User: A loop tryptophan stands out in this site on a bacterial alpha/beta hydrolase. How does the starting antibody Fv sit around it?

Target: MQPFIIVGIHNISVERHANYFPEKPFNLLPESFQKELLQGERSPGQKLFAHKIDSDNYLKFIVTELKPYIDEKYSTRKSPEFTAIGGASMGGLISIYALCEYPKVFGKALCLSTHWPGIWSLENNPIPDAFIQYLKANLPSPKSHKVYFDYGDQTLDALYPTLQEKVDAVMTEKGYTAKNWMTVYDKGADHSEKAWAKRFATPLKFAFGK

Starting design: VH: EVQLVESGGGLVQPGGSLRLSCAASGFTLSSAFMSWVRQAPGKGLEWVSVILDKSVTFYADSVKGRFTISRHNSKNTLYLQMNSLRAEDTAVYYCARLFYFADVWGQGTTVTVSS VL: DIVMTQSPSFLSASVGDRVTITCRASQGIGDNLAWYQQKPGKAPKLLIYAASYLESGVPSRFSGSGSGTEFTLTISSLQPEDFATYYCQQNYGGVILTFGQGTKLEIK

Folding the sequences together gives this model.
Amino acid sequence: MQPFIIVGIHNISVERHANYFPEKPFNLLPESFQKELLQGERSPGQKLFAHKIDSDNYLKFIVTELKPYIDEKYSTRKSPEFTAIGGASMGGLISIYALCEYPKVFGKALCLSTHWPGIWSLENNPIPDAFIQYLKANLPSPKSHKVYFDYGDQTLDALYPTLQEKVDAVMTEKGYTAKNWMTVYDKGADHSEKAWAKRFATPLKFAFGK
Amino acid sequence: EVQLVESGGGLVQPGGSLRLSCAASGFTLSSAFMSWVRQAPGKGLEWVSVILDKSVTFYADSVKGRFTISRHNSKNTLYLQMNSLRAEDTAVYYCARLFYFADVWGQGTTVTVSS
Amino acid sequence: DIVMTQSPSFLSASVGDRVTITCRASQGIGDNLAWYQQKPGKAPKLLIYAASYLESGVPSRFSGSGSGTEFTLTISSLQPEDFATYYCQQNYGGVILTFGQGTKLEIK
């Protein structure tokens, strides 16, 4: 396996939805649904999103400030081929979004238990279809990019198998093959840091294996 | 105003059945994950069941195979069908809305299982 | 499976006292912890989410801290309405509520 540096990016929990929800897929949603998400409250005075959706600025910070700083400080290999972004749950959503928005920066996306519903609901939820539409239009060339997805089937992951199947169909439609894309079904696994830590070597070997 | 109101509790003999209802107002019930939590007299809170989607449900081991969580979207109502009731099922039953944590609770309905 | 253990199980205190209640997870849970208050005959009420964030409408005398396996609920100056039972809870897998056994806070 090639040597690599892991940069952990902290995001406080109350800002995760606003910073991690991909903006362009959000903008594909019906306007009434967009308003419901932005103006709706979990309880009086507490919104689902701590601020307006701001994932494009979050990614711009990573690309224009954080990565250049790290590359300068640590003499890294800067090209997309040697640069991956990854995360679990909402972190999986922002990771594939980053690959699509900055394909000249990130060559690899590592998406664990990707939270395709985007919120804590599935019925009458247009979010997964908006992601499908976005990916069809924006997935980068399979010649120069790698994508890893996984999912379990317990707890929150129980929602993911049928959604990931639709995403996998898009990967095939866009020319991705086993050389540059894999989806791993971790049977019996749940939506937990323990489950993600246990399988984390697999996406790393896929991304940086010799 | 977001509210949850449980009903359908009562006295029932061991082996009997009961269906609890939870009427939601101020939000669309199918837009949220919903849970039942119970509390035996003088005891702590015990998670019972959750529904994420009509076909995706989870249960505590103590009730698995006996209880069924469901919902009726047009009535905006959550249900708990309880079969083969036992004395240890005696509790106040709460429904709760989950936005990751239980942010809205009903006031509860009492189930007493006694001969 | 994760076990949530609270201490103490009972606590006596006077109005104006500062109190702390601890909650331990059997394995690391990051900041995945909530605190609830329950008064006799009433439903639980969410106080703290994500270990340290106050739910809307909760007085600022309540605070939460901790990460990993050790968590603390603090009430900086007890008021008469704060005598209640307090529960910690972690959300397993995003959907399952795992509660501690509770801490009853009584008037001295």

Expert: All structures and binding effects here are computed, with nothing synthesized or measured. Numbering runs sequentially along each chain.

The tryptophan is target W120, which lies against heavy-chain F33 and Y100. Loops from both chains cover target T155, L156, A158 and L159, while polar contacts reach target S121, E123 and D190. Each candidate is compared with the reference, meaning the best design so far.

User: What is the expected effect of light-chain I96T on binding?

Expert: It is expected to diminish binding greatly, so the starting design remains the reference. Light-chain I96, in CDR-L3, only grazes target T155, yet threonine leaves no reliable model of the complex. That faint contact hardly explains the loss; isoleucine may instead support the loop from within.

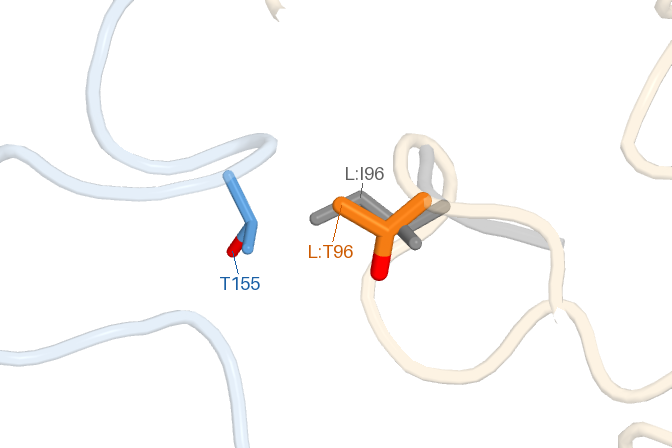
Light-chain I96T beside target T155, with the old side chain gray, the new one orange and target residues blue. Throughout, dashed lines are the polar contacts of just the one model drawn; the text goes by what most predictions agree on, which may be fewer bonds.

User: If the binder carries light-chain D31T, does its binding get stronger?

Expert: Yes, it is predicted to get stronger, and this candidate becomes the reference. The CDR-L1 aspartate only brushes target S13 and R16, whereas threonine hydrogen-bonds to S13. That bond may outweigh what disappears elsewhere: heavy-chain R97 and F99 packing against target R42, and light-chain E55 bonding to target S43.

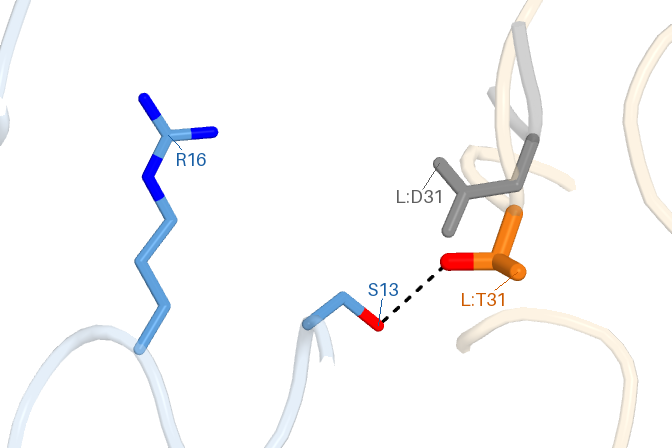
Light-chain D31T with target S13 and R16.

User: Which direction does binding move with heavy-chain S31D?

Expert: Sharply downward in the prediction, so the edit is dropped. This CDR-H1 position keeps its backbone hydrogen bond to target S121 and adds a salt bridge, packing and a backbone hydrogen bond with target R42. However, the antibody shifts, and heavy-chain F99 leaves target W120. The new charge pair may come at the cost of a better overall fit.

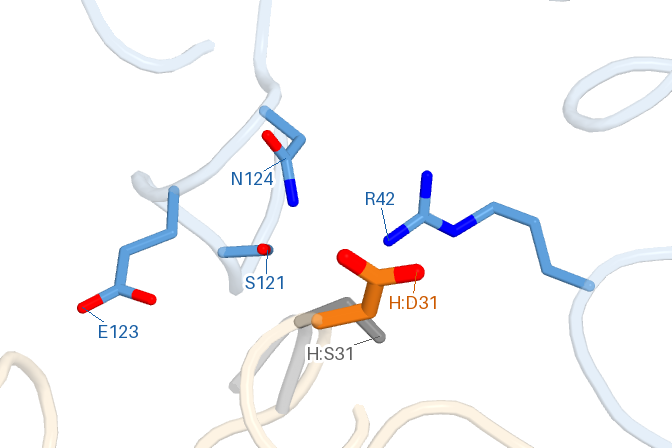
Heavy-chain S31D with target R42, S121, E123 and N124.

User: Describe the change in predicted affinity from heavy-chain S31D/V56I/F99Y.

Expert: Predicted affinity falls steeply, and the reference stands. In the reference, heavy-chain S31 bonds to target S121, V56 skims target A158 and L159, and F99 rests against target L48 and W120. The candidate cannot be placed with confidence. S31D is the likeliest cause, given its effect alone.

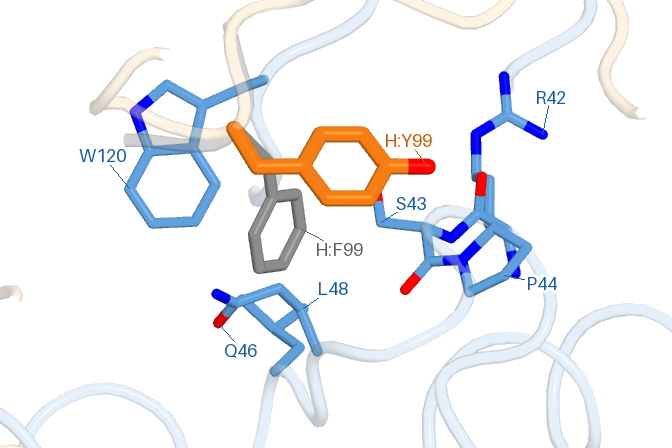
Heavy-chain F99Y overlaid on the reference pose, with target R42, P44, L48 and W120.

User: Does heavy-chain V56I/F99Y with light-chain Y53G hurt binding?

Expert: No, it is predicted to help, and all three edits enter the reference. In CDR-H2, the larger heavy-chain I56 turns a glancing contact into packing against target A158. In CDR-H3, heavy-chain Y99 keeps the ring contacts with target L48 and W120. Light-chain G53 largely gives up target V14, and light-chain Y92 stops packing against target T155. Better nonpolar filling near A158 is plausible, but no edit is isolated.

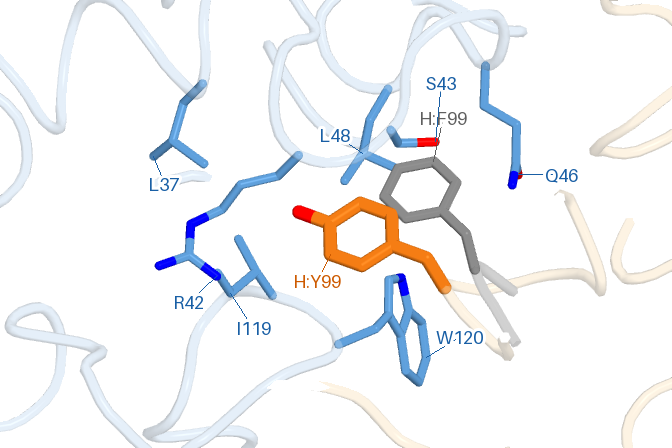
Heavy-chain F99Y with target residues including L48, I119 and W120.

User: What effect is expected from heavy-chain D53S/S55T?

Expert: It is expected to enhance binding, and both edits are carried forward. Heavy-chain D53, in CDR-H2, holds a negative charge near the equally negative target E123; serine is neutral and just brushes target L122 and E123. Heavy-chain position 55 has no lasting target contact either way.

Hydrogen bonds also appear from heavy-chain S31 to target N124, from the heavy-chain K54 backbone to target E123, and from the light-chain G94 backbone to target W120. Relief of repulsion may let the loops settle, although the two edits cannot be separated.

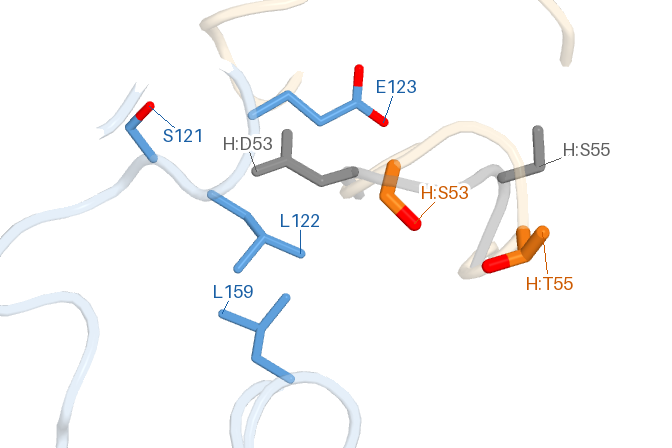
Heavy-chain D53S/S55T with target S121, L122, E123 and L159.

User: Would heavy-chain S53Y with light-chain G53S strengthen binding?

Expert: No, modelled binding weakens greatly, and neither edit is kept. Heavy-chain S53 lies at the edge of target L122 and E123, and light-chain G53 at the edge of target V14. No dependable bound arrangement emerges after the edits. Tyrosine may crowd the target loop, though the light-chain edit could contribute.

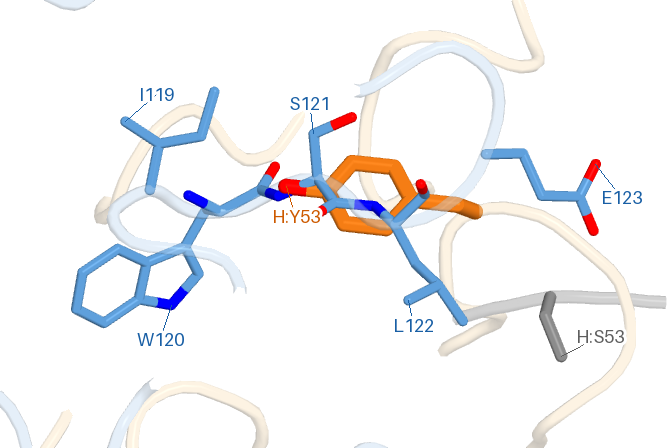
Heavy-chain S53Y overlaid on the reference pose, with target I119 through E123.

User: Which way does binding move with heavy-chain I56T/Y100L and light-chain G93S?

Expert: Far downward, by prediction, so the reference is unchanged. There, heavy-chain I56 covers target A158 and L159, heavy-chain Y100 meets target L48 and W120, and the light-chain G93 backbone hydrogen-bonds to target T155 and L156. The candidate yields no trustworthy complex. Added polarity, a lost aromatic ring or a less flexible backbone could each be responsible.

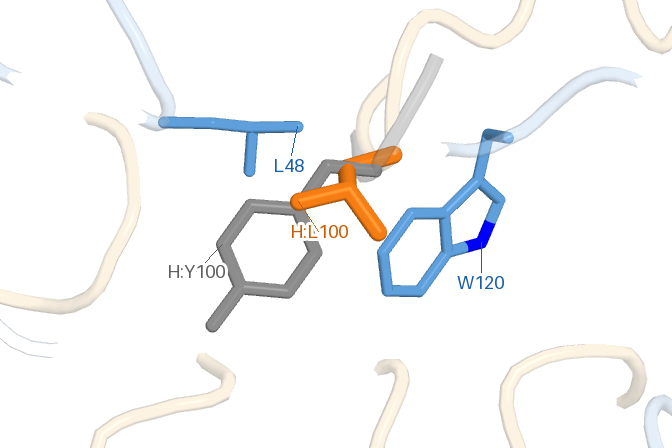
Heavy-chain Y100L overlaid on the reference pose, with target L48 and W120.

User: How does predicted affinity change with heavy-chain S53L?

Expert: Predicted affinity drops sharply, and serine stays. Its light touch on target L122 and E123 gives way to a complex too uncertain to interpret. This edit stands alone, so it suggests that the position has little room for a bulky hydrophobic side chain, consistent with the tyrosine candidate.

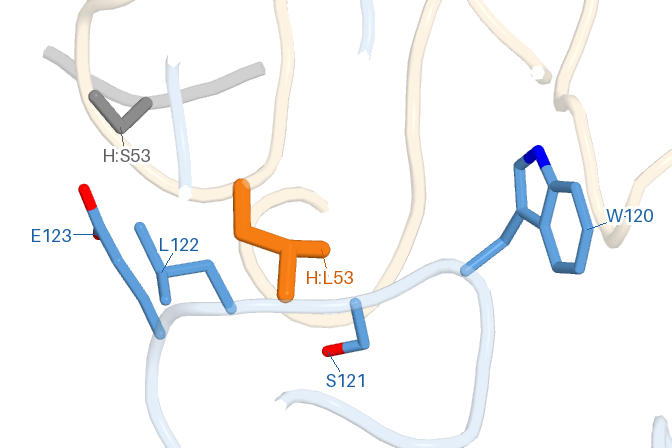
Heavy-chain S53L overlaid on the reference pose, with target W120 through E123.

User: Does heavy-chain L52Y/S53Y with light-chain Y49H hurt binding?

Expert: Yes, it badly hurts predicted binding, and the candidate is set aside. In the reference, heavy-chain L52 leans on target L159, S53 borders target L122 and E123, and light-chain framework Y49 lies against target K47. The new contacts cannot be assigned reliably. Bulk at heavy-chain position 53 is again suspect, but the other edits may matter too.

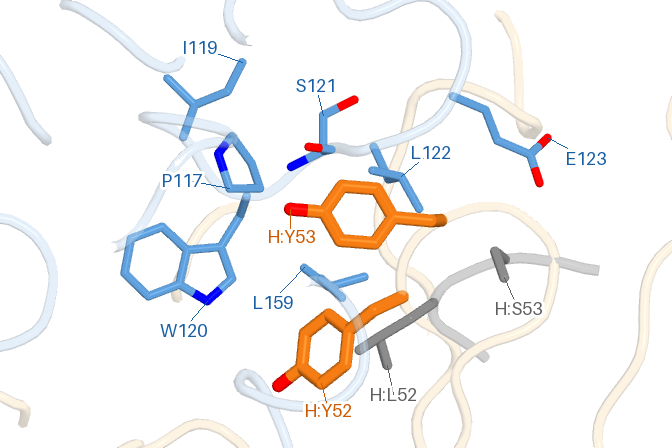
Heavy-chain L52Y/S53Y overlaid on the reference pose, with target W120, L122, E123 and L159.

User: What is heavy-chain Y99F expected to do to binding?

Expert: It is expected to have essentially no effect, so the reference keeps tyrosine. Both rings nestle against target P44, L48, I119 and W120. This nonpolar patch appears to engage the ring, with little need for the hydroxyl.

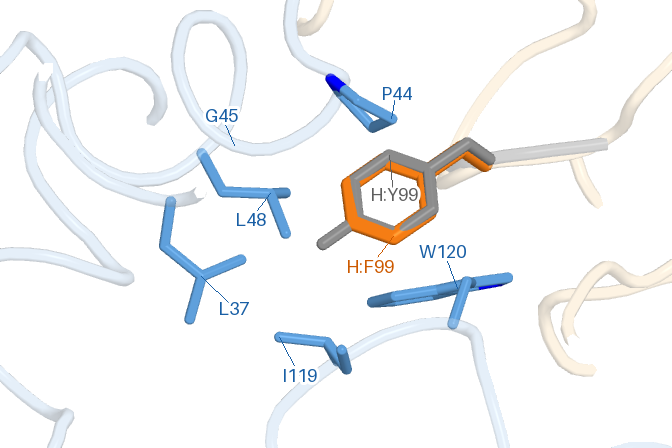
Heavy-chain Y99F with target P44, L48, I119 and W120.

User: With light-chain I96L, does binding get stronger?

Expert: No, predicted binding stays about the same, and isoleucine remains. Leucine sits more firmly against target T155, but neighbouring light-chain V95 loses its packing with target L156, so the changes may cancel. Alongside the threonine result, this suggests that hydrophobic bulk matters here more than exact shape.

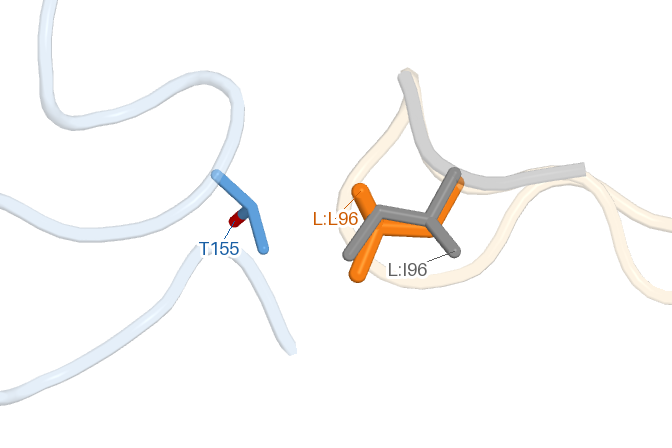
Light-chain I96L with target T155.

User: In which direction does heavy-chain I56V with light-chain T31D/G53Y move binding?

Expert: Downward in the prediction, so these returns to the starting residues are not adopted. Heavy-chain V56 keeps target L159 but loses A158, and heavy-chain Y99 loses target I119. Light-chain D31 still touches target S13 and adds a salt bridge to target R16, while light-chain Y53 regains packing with target V14. The gains apparently fail to offset the losses, though no single edit can be blamed.

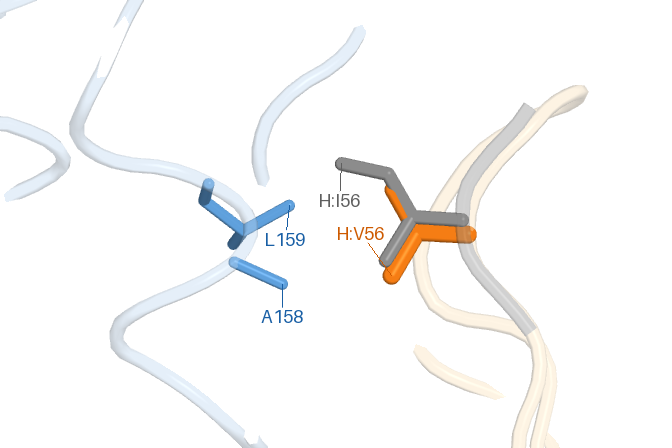
Heavy-chain I56V with target A158 and L159.

User: Describe what light-chain Y92R does to predicted affinity.

Expert: Predicted affinity holds steady, and the reference stays. The CDR-L3 tyrosine hydrogen-bonds to target D190 and lies against it; arginine makes a salt bridge instead. These seem to be comparable ways of partnering the carboxylate.

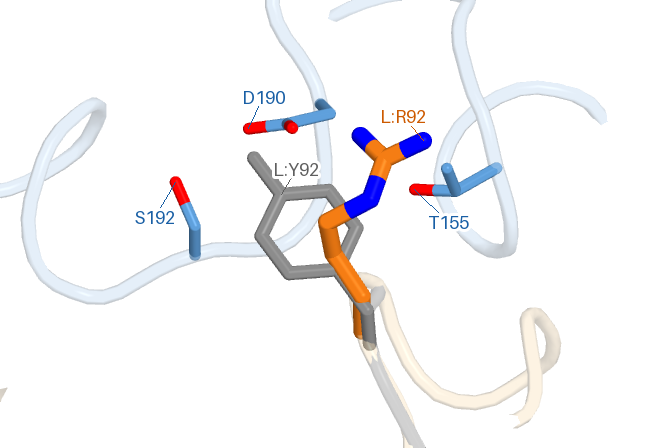
Light-chain Y92R with target T155, D190 and S192.

User: Is heavy-chain I56Y harmful to binding?

Expert: Yes, it is predicted to be very harmful, so isoleucine is retained. Isoleucine fits against the helical target residues A158 and L159, whereas tyrosine gives no convincing placement of the antibody. Its long, rigid ring is probably too large for a spot that accepts valine and isoleucine.

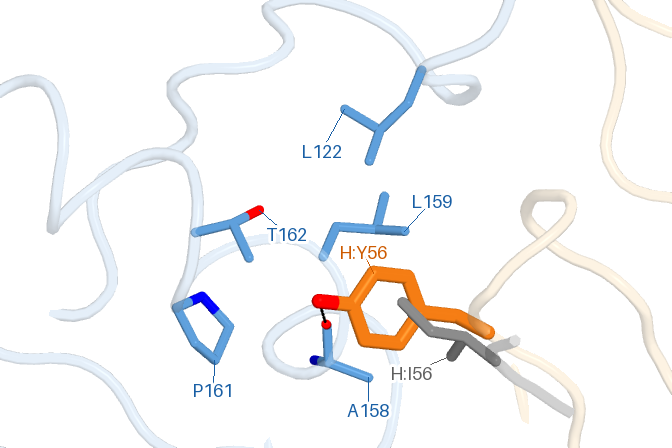
Heavy-chain I56Y with target L122, A158, L159, P161 and T162.

User: What is the expected effect of heavy-chain F33M?

Expert: It is expected to diminish binding greatly, and phenylalanine stays. This CDR-H1 ring spans target W120, S121, L156 and L159, while methionine holds only W120. Heavy-chain S31, F58 and Y99 also lose target N124, Q154 and P44, respectively. New contacts with target R42 and S43 apparently do not compensate. The broad, flat ring probably ties the target's loop and helix into one binding surface.

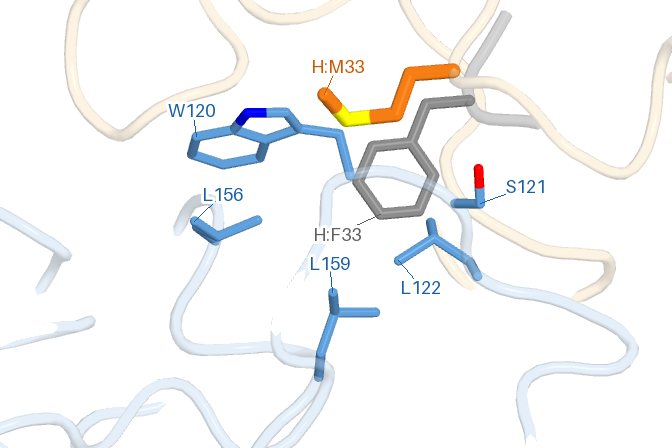
Heavy-chain F33M with target W120, S121, L156 and L159.

User: If the binder carries heavy-chain D103W, does it bind more strongly?

Expert: No, it is predicted to weaken instead, and the edit is left out. The CDR-H3 aspartate forms a salt bridge with target K47, while tryptophan finds no stable partner. The antibody shifts, bringing heavy-chain L98 onto target W120 and light-chain E55 to target S43, but shedding contacts with target N124, Q154 and P44. Both the lost charge and the added bulk may contribute.

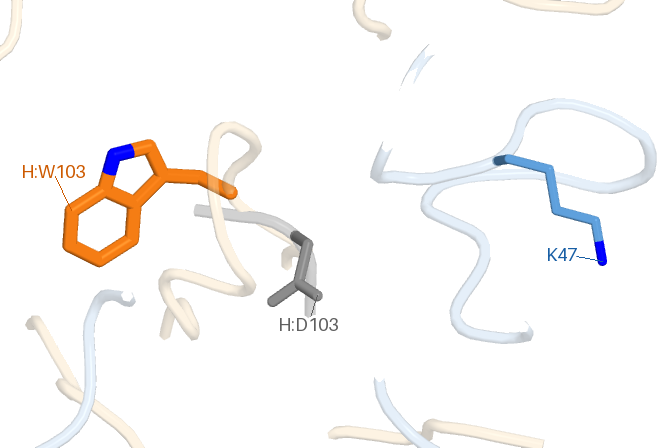
Heavy-chain D103W with target K47.

User: Which design is best overall?

Expert: The design with heavy-chain D53S/S55T/V56I/F99Y and light-chain D31T/Y53G. It is predicted to bind far better than the start, and its interface is modelled with confidence.

Final design: VH: EVQLVESGGGLVQPGGSLRLSCAASGFTLSSAFMSWVRQAPGKGLEWVSVILSKTITFYADSVKGRFTISRHNSKNTLYLQMNSLRAEDTAVYYCARLYYFADVWGQGTTVTVSS VL: DIVMTQSPSFLSASVGDRVTITCRASQGIGTNLAWYQQKPGKAPKLLIYAASGLESGVPSRFSGSGSGTEFTLTISSLQPEDFATYYCQQNYGGVILTFGQGTKLEIK

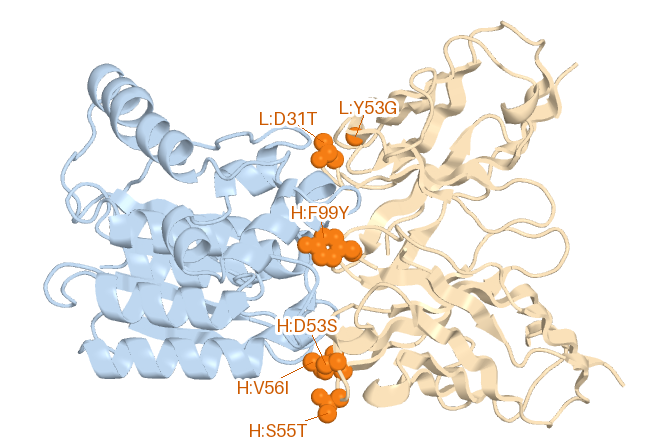
The whole final complex, with the target pale blue, the binder pale orange and side chains that differ from the start as orange spheres.

User: What does this target want from a binder?

Expert: The predictions favor aromatic rings around target W120: phenylalanine at heavy-chain 33 and either tyrosine or phenylalanine at heavy-chain 99, with heavy-chain Y100 alongside. They favor medium aliphatic side chains at heavy-chain 56, facing target A158 and L159, and at light-chain 96, where isoleucine and leucine both serve.

Around that core, the favored design has a small neutral residue at heavy-chain 53 near target E123, threonine at light-chain 31 near target S13, and aspartate at heavy-chain 103 opposite target K47. Tyrosine or arginine at light-chain 92 can partner target D190. Light-chain G93 and G94 supply backbone hydrogen bonds, and heavy-chain R71 and light-chain E55 form salt bridges with target E123 and K47, though no candidate isolates these roles.

The predictions argue against bulk at heavy-chain 53, tyrosine at heavy-chain 56, removing the ring at heavy-chain 33 and threonine at light-chain 96. They also disfavor aspartate at heavy-chain 31, where an added salt bridge comes with a disturbed fit around target W120.